A tyrosine sits among the strands that form this binding site on a Streptomyces anti-sigma factor antagonist, sharing the surface with a mixture of nonpolar, polar and charged side chains. The binder is a 116-residue nanobody.

Target sequence: MPPPQLNVYRHDRDTRALITLAGEIDLATAPQVSKALAECLPDGIRSIDVDLTAVTFCGASGLNAFLTAFRLVTDAGMTLRLHYPSQTMARVIEITGTGFLLHPVLTGRARSHRVPVAVGGAL

Starting nanobody: QLQLVESGGGLVQAGGSMRLSCAASGSIRAYIMGWHRQAPGKQRELVAAILDRHTAYDDSVKGRFTISRDNTKNTVYLQMNSLKVEDTAVYYCARRGLFPGIPDYWGQGTQVTVSS

Folding the sequences together gives this model.
């Protein structure tokens, strides 16, 4: 049985929401992304982190969904940050000048992303 | 705390096949699980990731490697075919975290050595 084009999972911890996406984000599936992000607003969430590790394609409609959600949530005083984009997606974000999606507090110096490594036993 | 234990590594000839296993001490359902590798002198890189039936692969292994999982055994697999010398690395199973409430979980790693 083929998988759905996009799976969306949400895991909450206190006022933080992890949105995990798997599959392709295109015109047909971008509304699922927009819905998941917007639903965080009434739920008392203060920060949203999106895990892109399993996203294999993100077209213009996907990028637009993230940009729209970013505007919506920051207008509400929340934060939104994307994590672990593919090399292709990271390149598109760089070229389009939308790096604030990866580093939402860019006034002053933003910390670079760390590659997760086995850094001492914080287990 | 989630513990991850890799097995299945070793020495293999170029062109050969090998299957790695990663046993989890708890449920991995609804979390992205990944295989990463670190070759000598290089940074650790994602090789493959899986959530449900969705998979993602680094371009260098696409078509040769297959990630899969068995939720009843809480085990993730990496089937590696058509192995190349450049696949030589320590392979780590992981569930990466994003903030203090969902920490990183990494296995100890298993060595894969591909001889020409």
């Amino acid at each position: 049985m083929p998988p759905p084009q996009l799976n969306v999972y949400r895991h909450d911890r206190d006022t933080r929401a992890l949105i995990t996406l798997a599959g392709e984000i295109d015109l047909a599936t971008a509304p699922q992304v927009s819905k998941a992000l917007a639903e965080c607003l009434p739920d008392g969430i203060r920060s949203i982190d999106v895990d892109l590790t399993a996203v294999t394609f993100c077209g213009a409609s996907g990028l637009n969904a993230f940009l729209t959600a970013f505007r919506l949530v920051t207008d509400a005083g929340m934060t939104l940050r994307l994590h672990y984009p593919s090399q292709t997606m990271a390149r598109v974000i760089e070229i389009t000048g939308t790096g604030f999606l990866l580093h939402p507090v860019l006034t002053g110096r933003a910390r670079s992303h760390r590659v997760p490594v086995a850094v001492g036993g914080a287990l | 705390q989630l513990q991850l234990v890799e097995s299945g590594g070793g020495l293999v000839q170029a062109g050969g096949s090998m299957r790695l296993s990663c046993a989890a001490s708890g449920s991995i359902r609804a979390y992205i699980m990944g295989w990463h590798r670190q070759a000598p002198g290089k940074q650790r890189e994602l090789v493959a990731a899986i959530l449900d039936r969705h998979t993602a692969y680094d371009d260098s292994v696409k078509g040769r490697f297959t990630i899969s999982r068995d939720n009843t055994k809480n085990t993730v697999y990496l089937q590696m075919n058509s192995l190349k010398v450049e696949d030589t690395a320590v392979y780590y199973c992981a569930r990466r975290g994003l903030f203090p409430g969902i920490p990183d979980y990494w296995g100890q790693g298993t060595q894969v050595t591909v001889s020409s």

All structures and binding outcomes here are predictions, with no experimental measurements behind them. Numbering runs sequentially along each chain, following no antibody scheme. Mutations are always in the binder, and the residues they contact are the target's. The starting nanobody is the current lead until a variant surpasses it.

Round 1 combines Tyr31Leu in CDR1 with Arg96Met in CDR3. The tyrosine rests against His11, while the arginine hydrogen-bonds to Thr53 and contacts Tyr84. This variant is predicted to fall far below the current lead in binding. No reliable pose emerges; losing the ring or the polar arginine tip could be responsible.

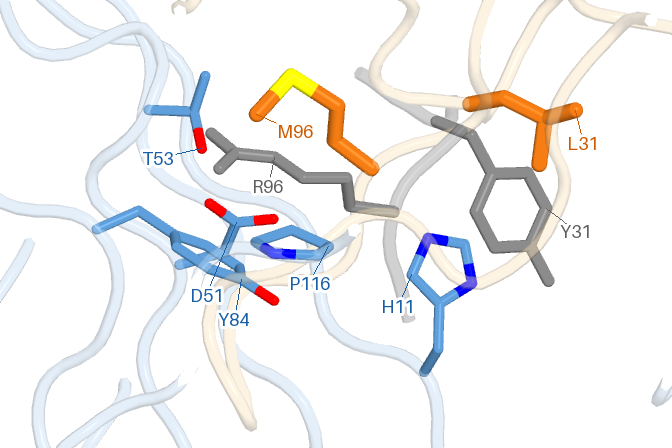
Tyr31Leu and Arg96Met are overlaid on the earlier pose, with old side chains gray, new ones orange, and target His11, Asp51, Thr53 and Tyr84 blue. Throughout, dashed lines are the polar contacts of just the one model drawn; the discussion ignores those that don't recur across predictions.

Round 2 makes Arg96Tyr alone, replacing the partner of Thr53 and Tyr84. Following this mutation, predicted binding is reduced. The binder cannot be placed confidently, but a neutral ring presumably substitutes poorly for a flexible, charged hydrogen-bond donor.

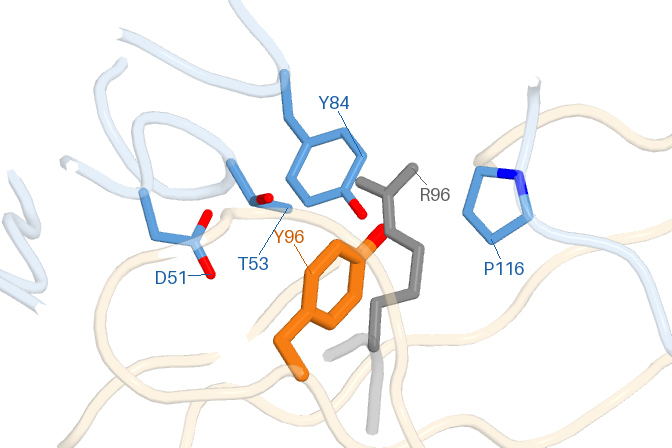
Arg96Tyr is overlaid on the earlier pose near target Asp51, Thr53 and Tyr84.

Round 3 introduces His54Asp in CDR2, where histidine hydrogen-bonds to the Pro4 backbone and touches Gln5, Asn7, Ala22 and Gly23. The mutation seems to hurt modelled binding severely. Its pose is uncertain; a short carboxylate may cover this uncharged patch poorly.

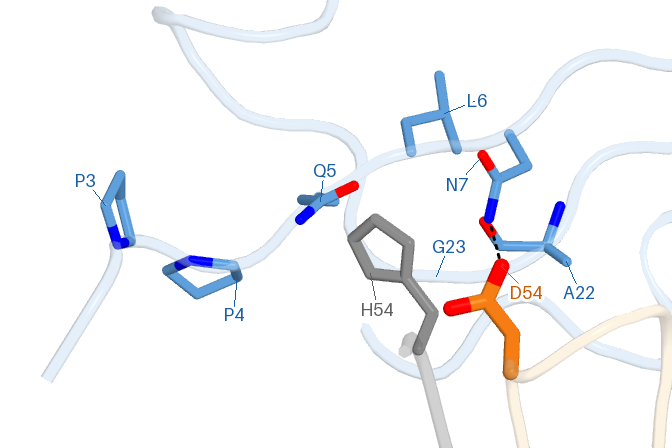
His54Asp appears with target Pro4, Gln5, Asn7, Ala22 and Gly23.

Round 4 pairs His54Phe, on that same patch, with Ile32Pro in CDR1, where isoleucine contacts Thr20, Asp51 and Thr53. The variant roughly matches the current lead in predicted binding. In a shifted pose, proline keeps all three partners and phenylalanine covers Asn7, Ala22 and Gly23, suggesting that a ring matters more than the histidine's hydrogen bond.

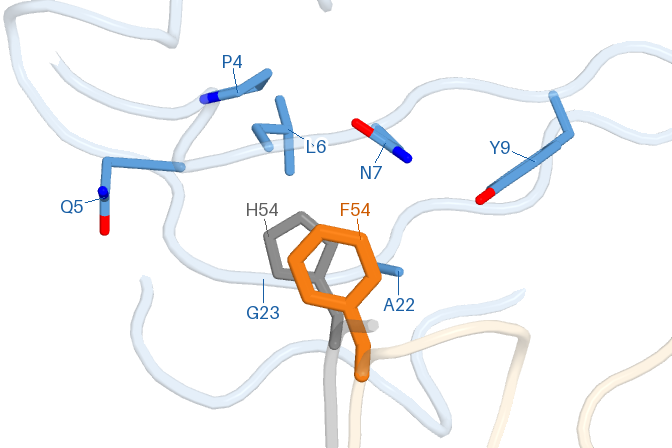
His54Phe appears with target Pro4, Asn7, Ala22 and Gly23.

Round 5 makes Asp104Phe at a CDR3 position that only grazes Ala122. Afterward, computed binding is essentially unaltered. Phenylalanine just brushes Tyr84 as the pose shifts, so the position is probably peripheral.

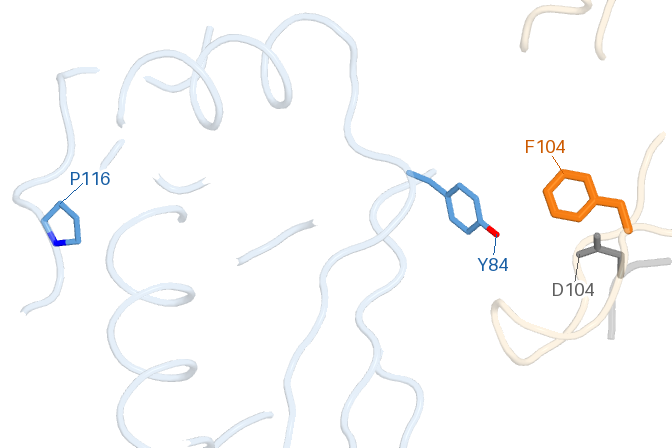
Asp104Phe is shown beside target Tyr84 and Pro116.

Round 6 combines Arg96Ser, replacing the hydrogen-bond donor to Thr53, with Gly97Arg, at a position lacking steady contact. The pair seems to hurt predicted binding greatly. No dependable pose results, but an arginine one position along apparently cannot stand in for the original.

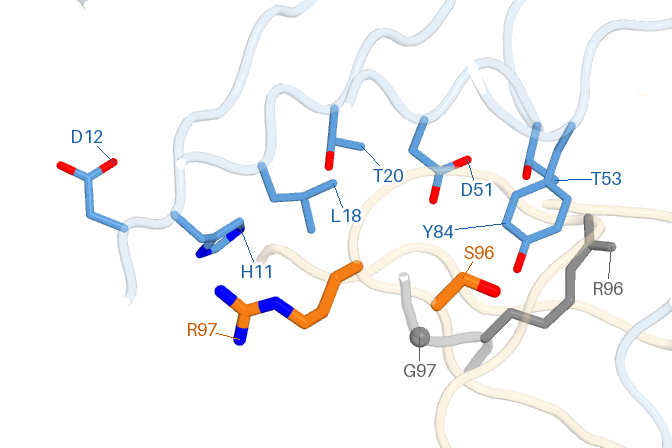
Arg96Ser and Gly97Arg are overlaid on the earlier pose near target Leu18, Asp51, Thr53 and Tyr84.

Round 7 uses Ile32Val to shorten the side chain touching Thr20, Asp51 and Thr53. This binder is expected to bind about as well as the current lead. Valine retains only Thr53 in a shifted pose, implying that the other two contacts contribute little.

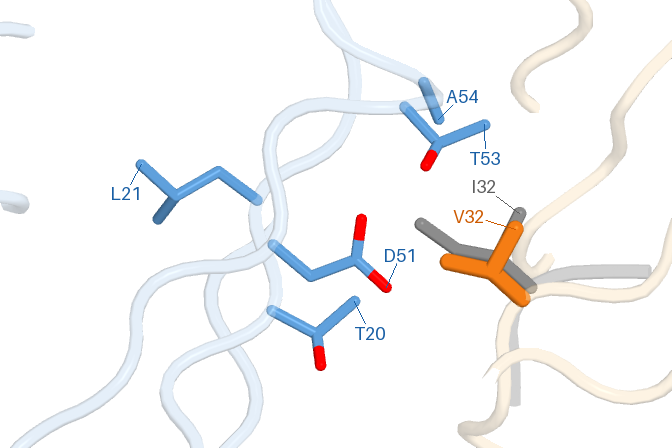
Ile32Val is shown with target Thr20, Asp51 and Thr53.

Round 8 joins His54Ala and Arg96Glu, altering the residues that hydrogen-bond to Pro4 and Thr53, respectively. Following these mutations, modelled binding is sharply reduced, with no trustworthy pose. Ring loss and repulsion between glutamate and target Asp51 are plausible causes that this pair cannot separate.

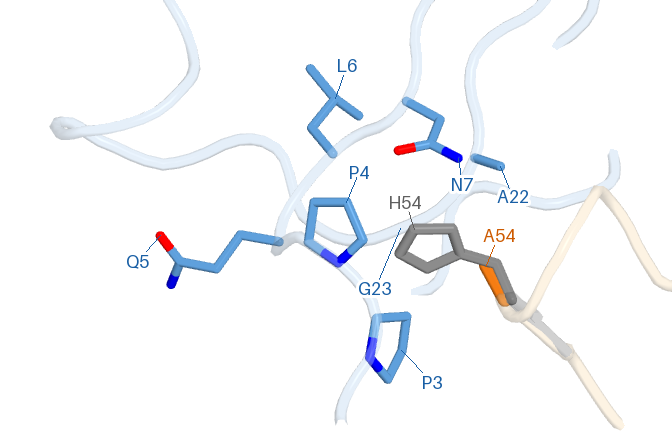
His54Ala is overlaid on the earlier pose near target Pro4, Asn7, Ala22 and Gly23.

Round 9 tests Arg96Trp at the contact with Thr53 and Tyr84. It seems to hurt predicted binding. Placement is again uncertain, though aromatic bulk appears unable to replace the arginine's charge and hydrogen bonding.

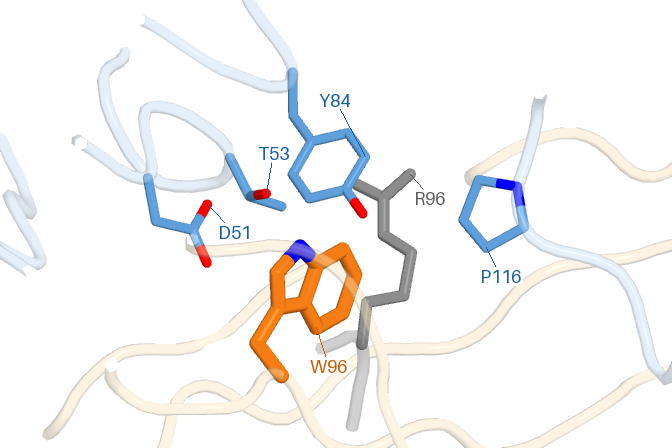
Arg96Trp is overlaid on the earlier pose near target Asp51, Thr53 and Tyr84.

Round 10 makes Ala30Gly in CDR1, where alanine touches Tyr9 and forms a backbone hydrogen bond to His11. The variant far outperforms the current lead in predicted binding and takes its place. The glycine backbone bonds to both His11 and Thr20, binder Arg29 reaches target Tyr9, and binder Tyr31 hydrogen-bonds to target His11. Added backbone freedom may let the loop settle differently against the strands.

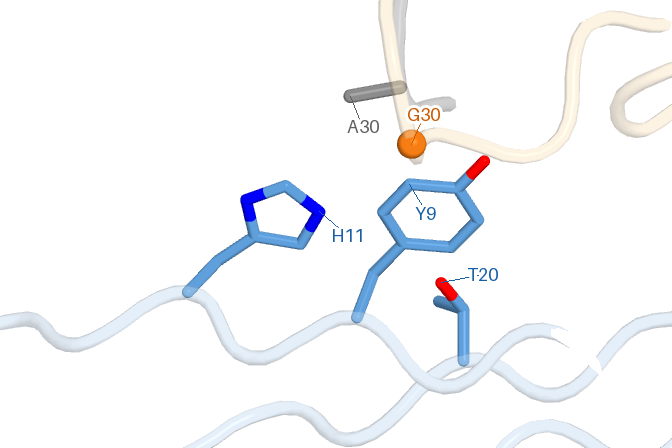
Ala30Gly appears with target Tyr9, His11 and Thr20.

Round 11 applies Leu51Val to a CDR2 residue now contacting Tyr9, Thr20, Ala22 and Ala54. With this change, computed binding drops steeply. Valine touches only Tyr9, and binder Gly30 loses both hydrogen bonds. The shorter side chain probably cannot span the patch.

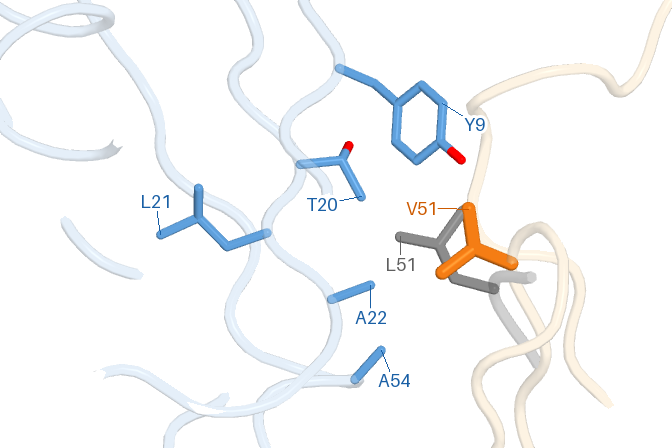
Leu51Val is shown among target Tyr9, Thr20, Ala22 and Ala54.

Round 12 combines Arg96Tyr with Phe99Asp in CDR3. In the current lead, the arginine forms a salt bridge with Asp51 besides contacting Thr53 and Tyr84; the phenylalanine has no steady partner. The pair seems very damaging to predicted binding. No reliable pose is available, but the lost charge pairing likely contributes.

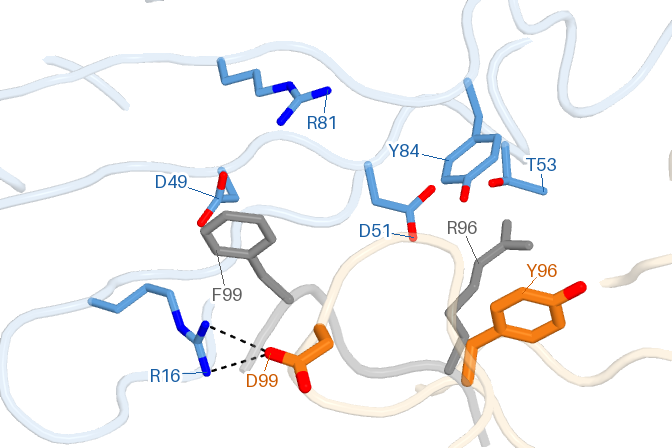
Arg96Tyr and Phe99Asp appear with target Arg16, Asp49, Asp51, Thr53 and Tyr84.

Round 13 pairs Arg29Ser in CDR1 with Ile102Asp in CDR3, replacing residues that touch Tyr9 and Leu18, respectively. This variant about equals the current lead in modelled binding and is not retained. Aspartate forms a salt bridge with Arg13, while serine has no stable contact and binder Gly30 and Tyr31 lose their hydrogen bonds. Gains and losses may cancel.

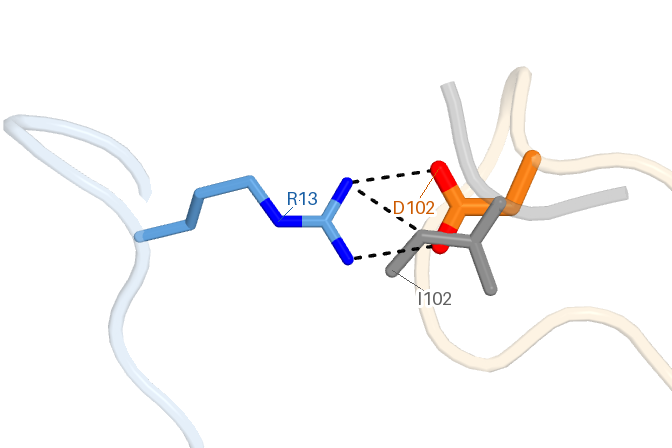
Ile102Asp is shown with target Arg13, the earlier binder overlaid on the new pose.

Round 14 makes Thr55Gly at a CDR2 position without steady target contact. Following it, predicted binding is reduced. Glycine also lacks a partner, yet the pose shifts and CDR3 loses contacts with target Asp49, His83 and Tyr84. Direct contacts do not explain this; threonine may help hold CDR2 in shape.

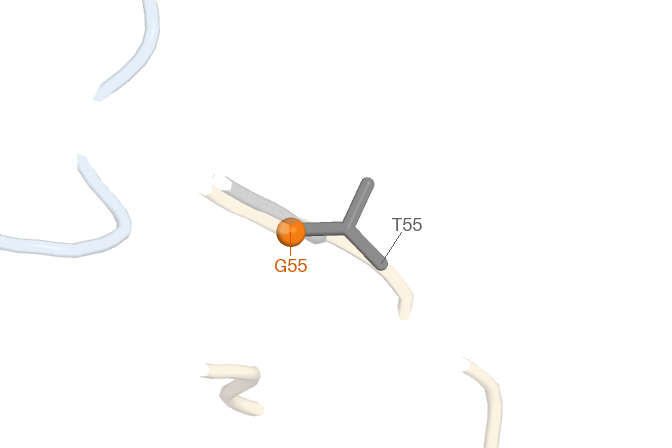
Thr55Gly is shown with no target residue near enough to draw.

Round 15 combines Ala56Tyr in CDR2 with Gly97Ile in CDR3, whose original residues skim Thr53 and Leu18, respectively. Together they seem to hurt computed binding badly. Tyrosine meets Thr53 and His113, the new isoleucine finds no steady partner, and binder Ile102 leaves target Leu18. Added bulk at either position may disturb the fit.

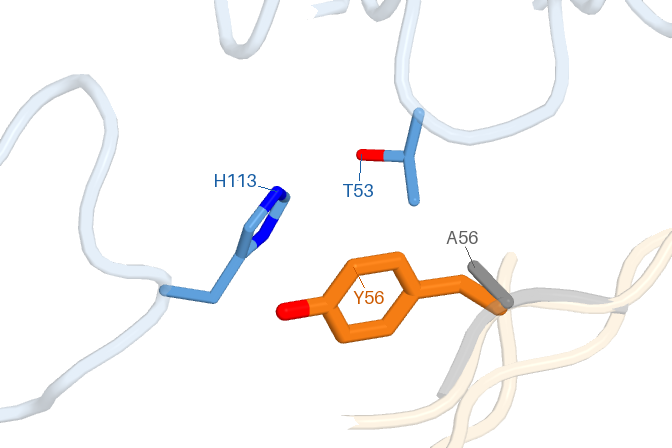
Ala56Tyr is shown with target Thr53 and His113, the earlier binder overlaid on the new pose.

Round 16 brings Gly30Thr together with Leu98Trp in CDR3. The glycine backbone bonds to His11 and Thr20, and the leucine contacts Leu18, Asp49, His83 and Tyr84. The variant is predicted to bind on a par with the current lead, which stays. In a shifted pose, threonine touches Tyr9 and hydrogen-bonds to His11, while tryptophan lies against Arg13. These contacts may offset those lost, so glycine is apparently not the only workable choice.

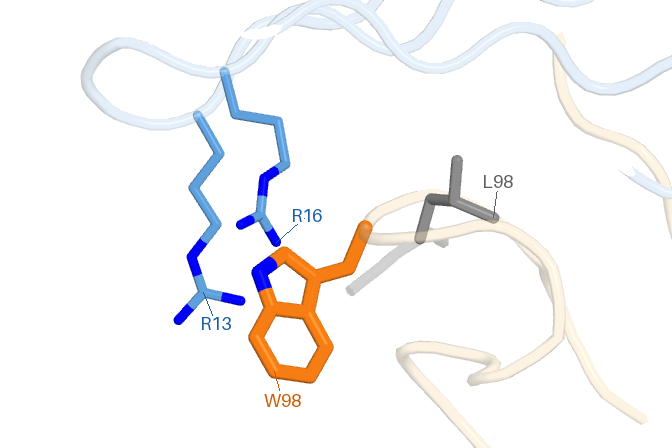
Leu98Trp is shown with target Arg13 and Arg16, the earlier binder overlaid on the new pose.

Round 17 combines Leu98Glu and Ile102Asp, replacing two nonpolar side chains that both contact Leu18. Following these mutations, predicted binding is enhanced, and the variant becomes the current lead. Aspartate forms a salt bridge with Arg13, glutamate only grazes Leu18, and binder His54 gains a hydrogen bond to target Asn7, although binder Gly30 loses its backbone bonds. An acidic CDR3 may suit target Arg13 and Arg16, but neither mutation is tested alone, and the same salt bridge accompanies no net gain in round 13.

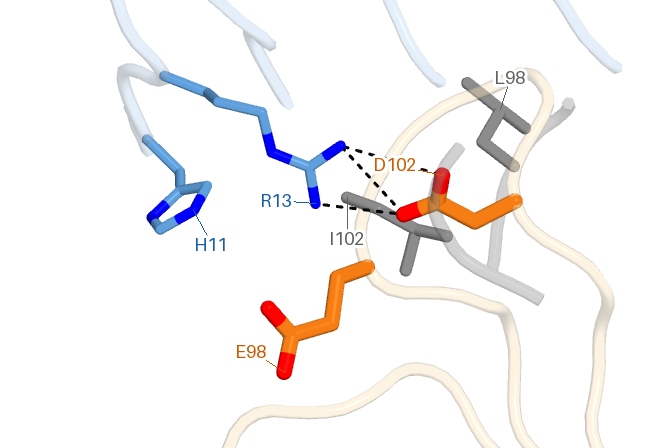
Leu98Glu and Ile102Asp are shown with target His11 and Arg13, the earlier binder overlaid on the new pose.

The best design overall carries Ala30Gly, Leu98Glu and Ile102Asp. It is predicted to bind far better than the starting nanobody, with moderate confidence in the modelled interface.

Final nanobody: QLQLVESGGGLVQAGGSMRLSCAASGSIRGYIMGWHRQAPGKQRELVAAILDRHTAYDDSVKGRFTISRDNTKNTVYLQMNSLKVEDTAVYYCARRGEFPGDPDYWGQGTQVTVSS

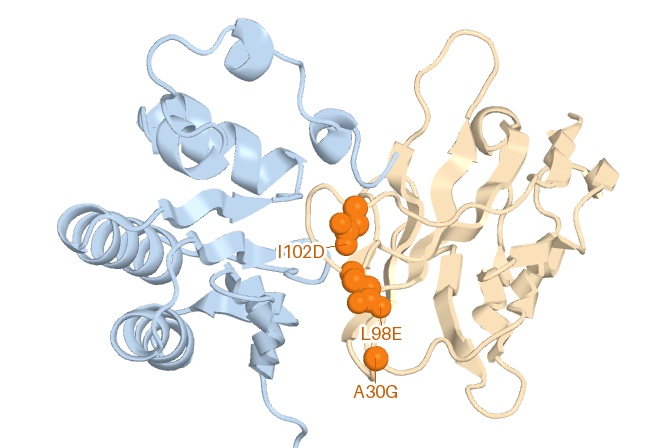
The whole final complex shows the target in pale blue and the binder in pale orange, with Ala30Gly, Leu98Glu and Ile102Asp as orange spheres.

The predictions favor a binder that presents Arg96 to target Asp51, Thr53 and Tyr84, keeps leucine at position 51 beside target Tyr9, and lays a ring at position 54 over target Asn7, Ala22 and Gly23. They prefer glycine to alanine at position 30, and favor acidic residues at 98 and 102 as a pair, with binder Phe99 and Pro100 then covering the region around target Leu18. Binder positions 32 and 104 tolerate the changes tried. The predictions argue against replacing binder Arg96, shortening Leu51, placing aspartate at 54 or glycine at 55, and enlarging 56 and 97 together.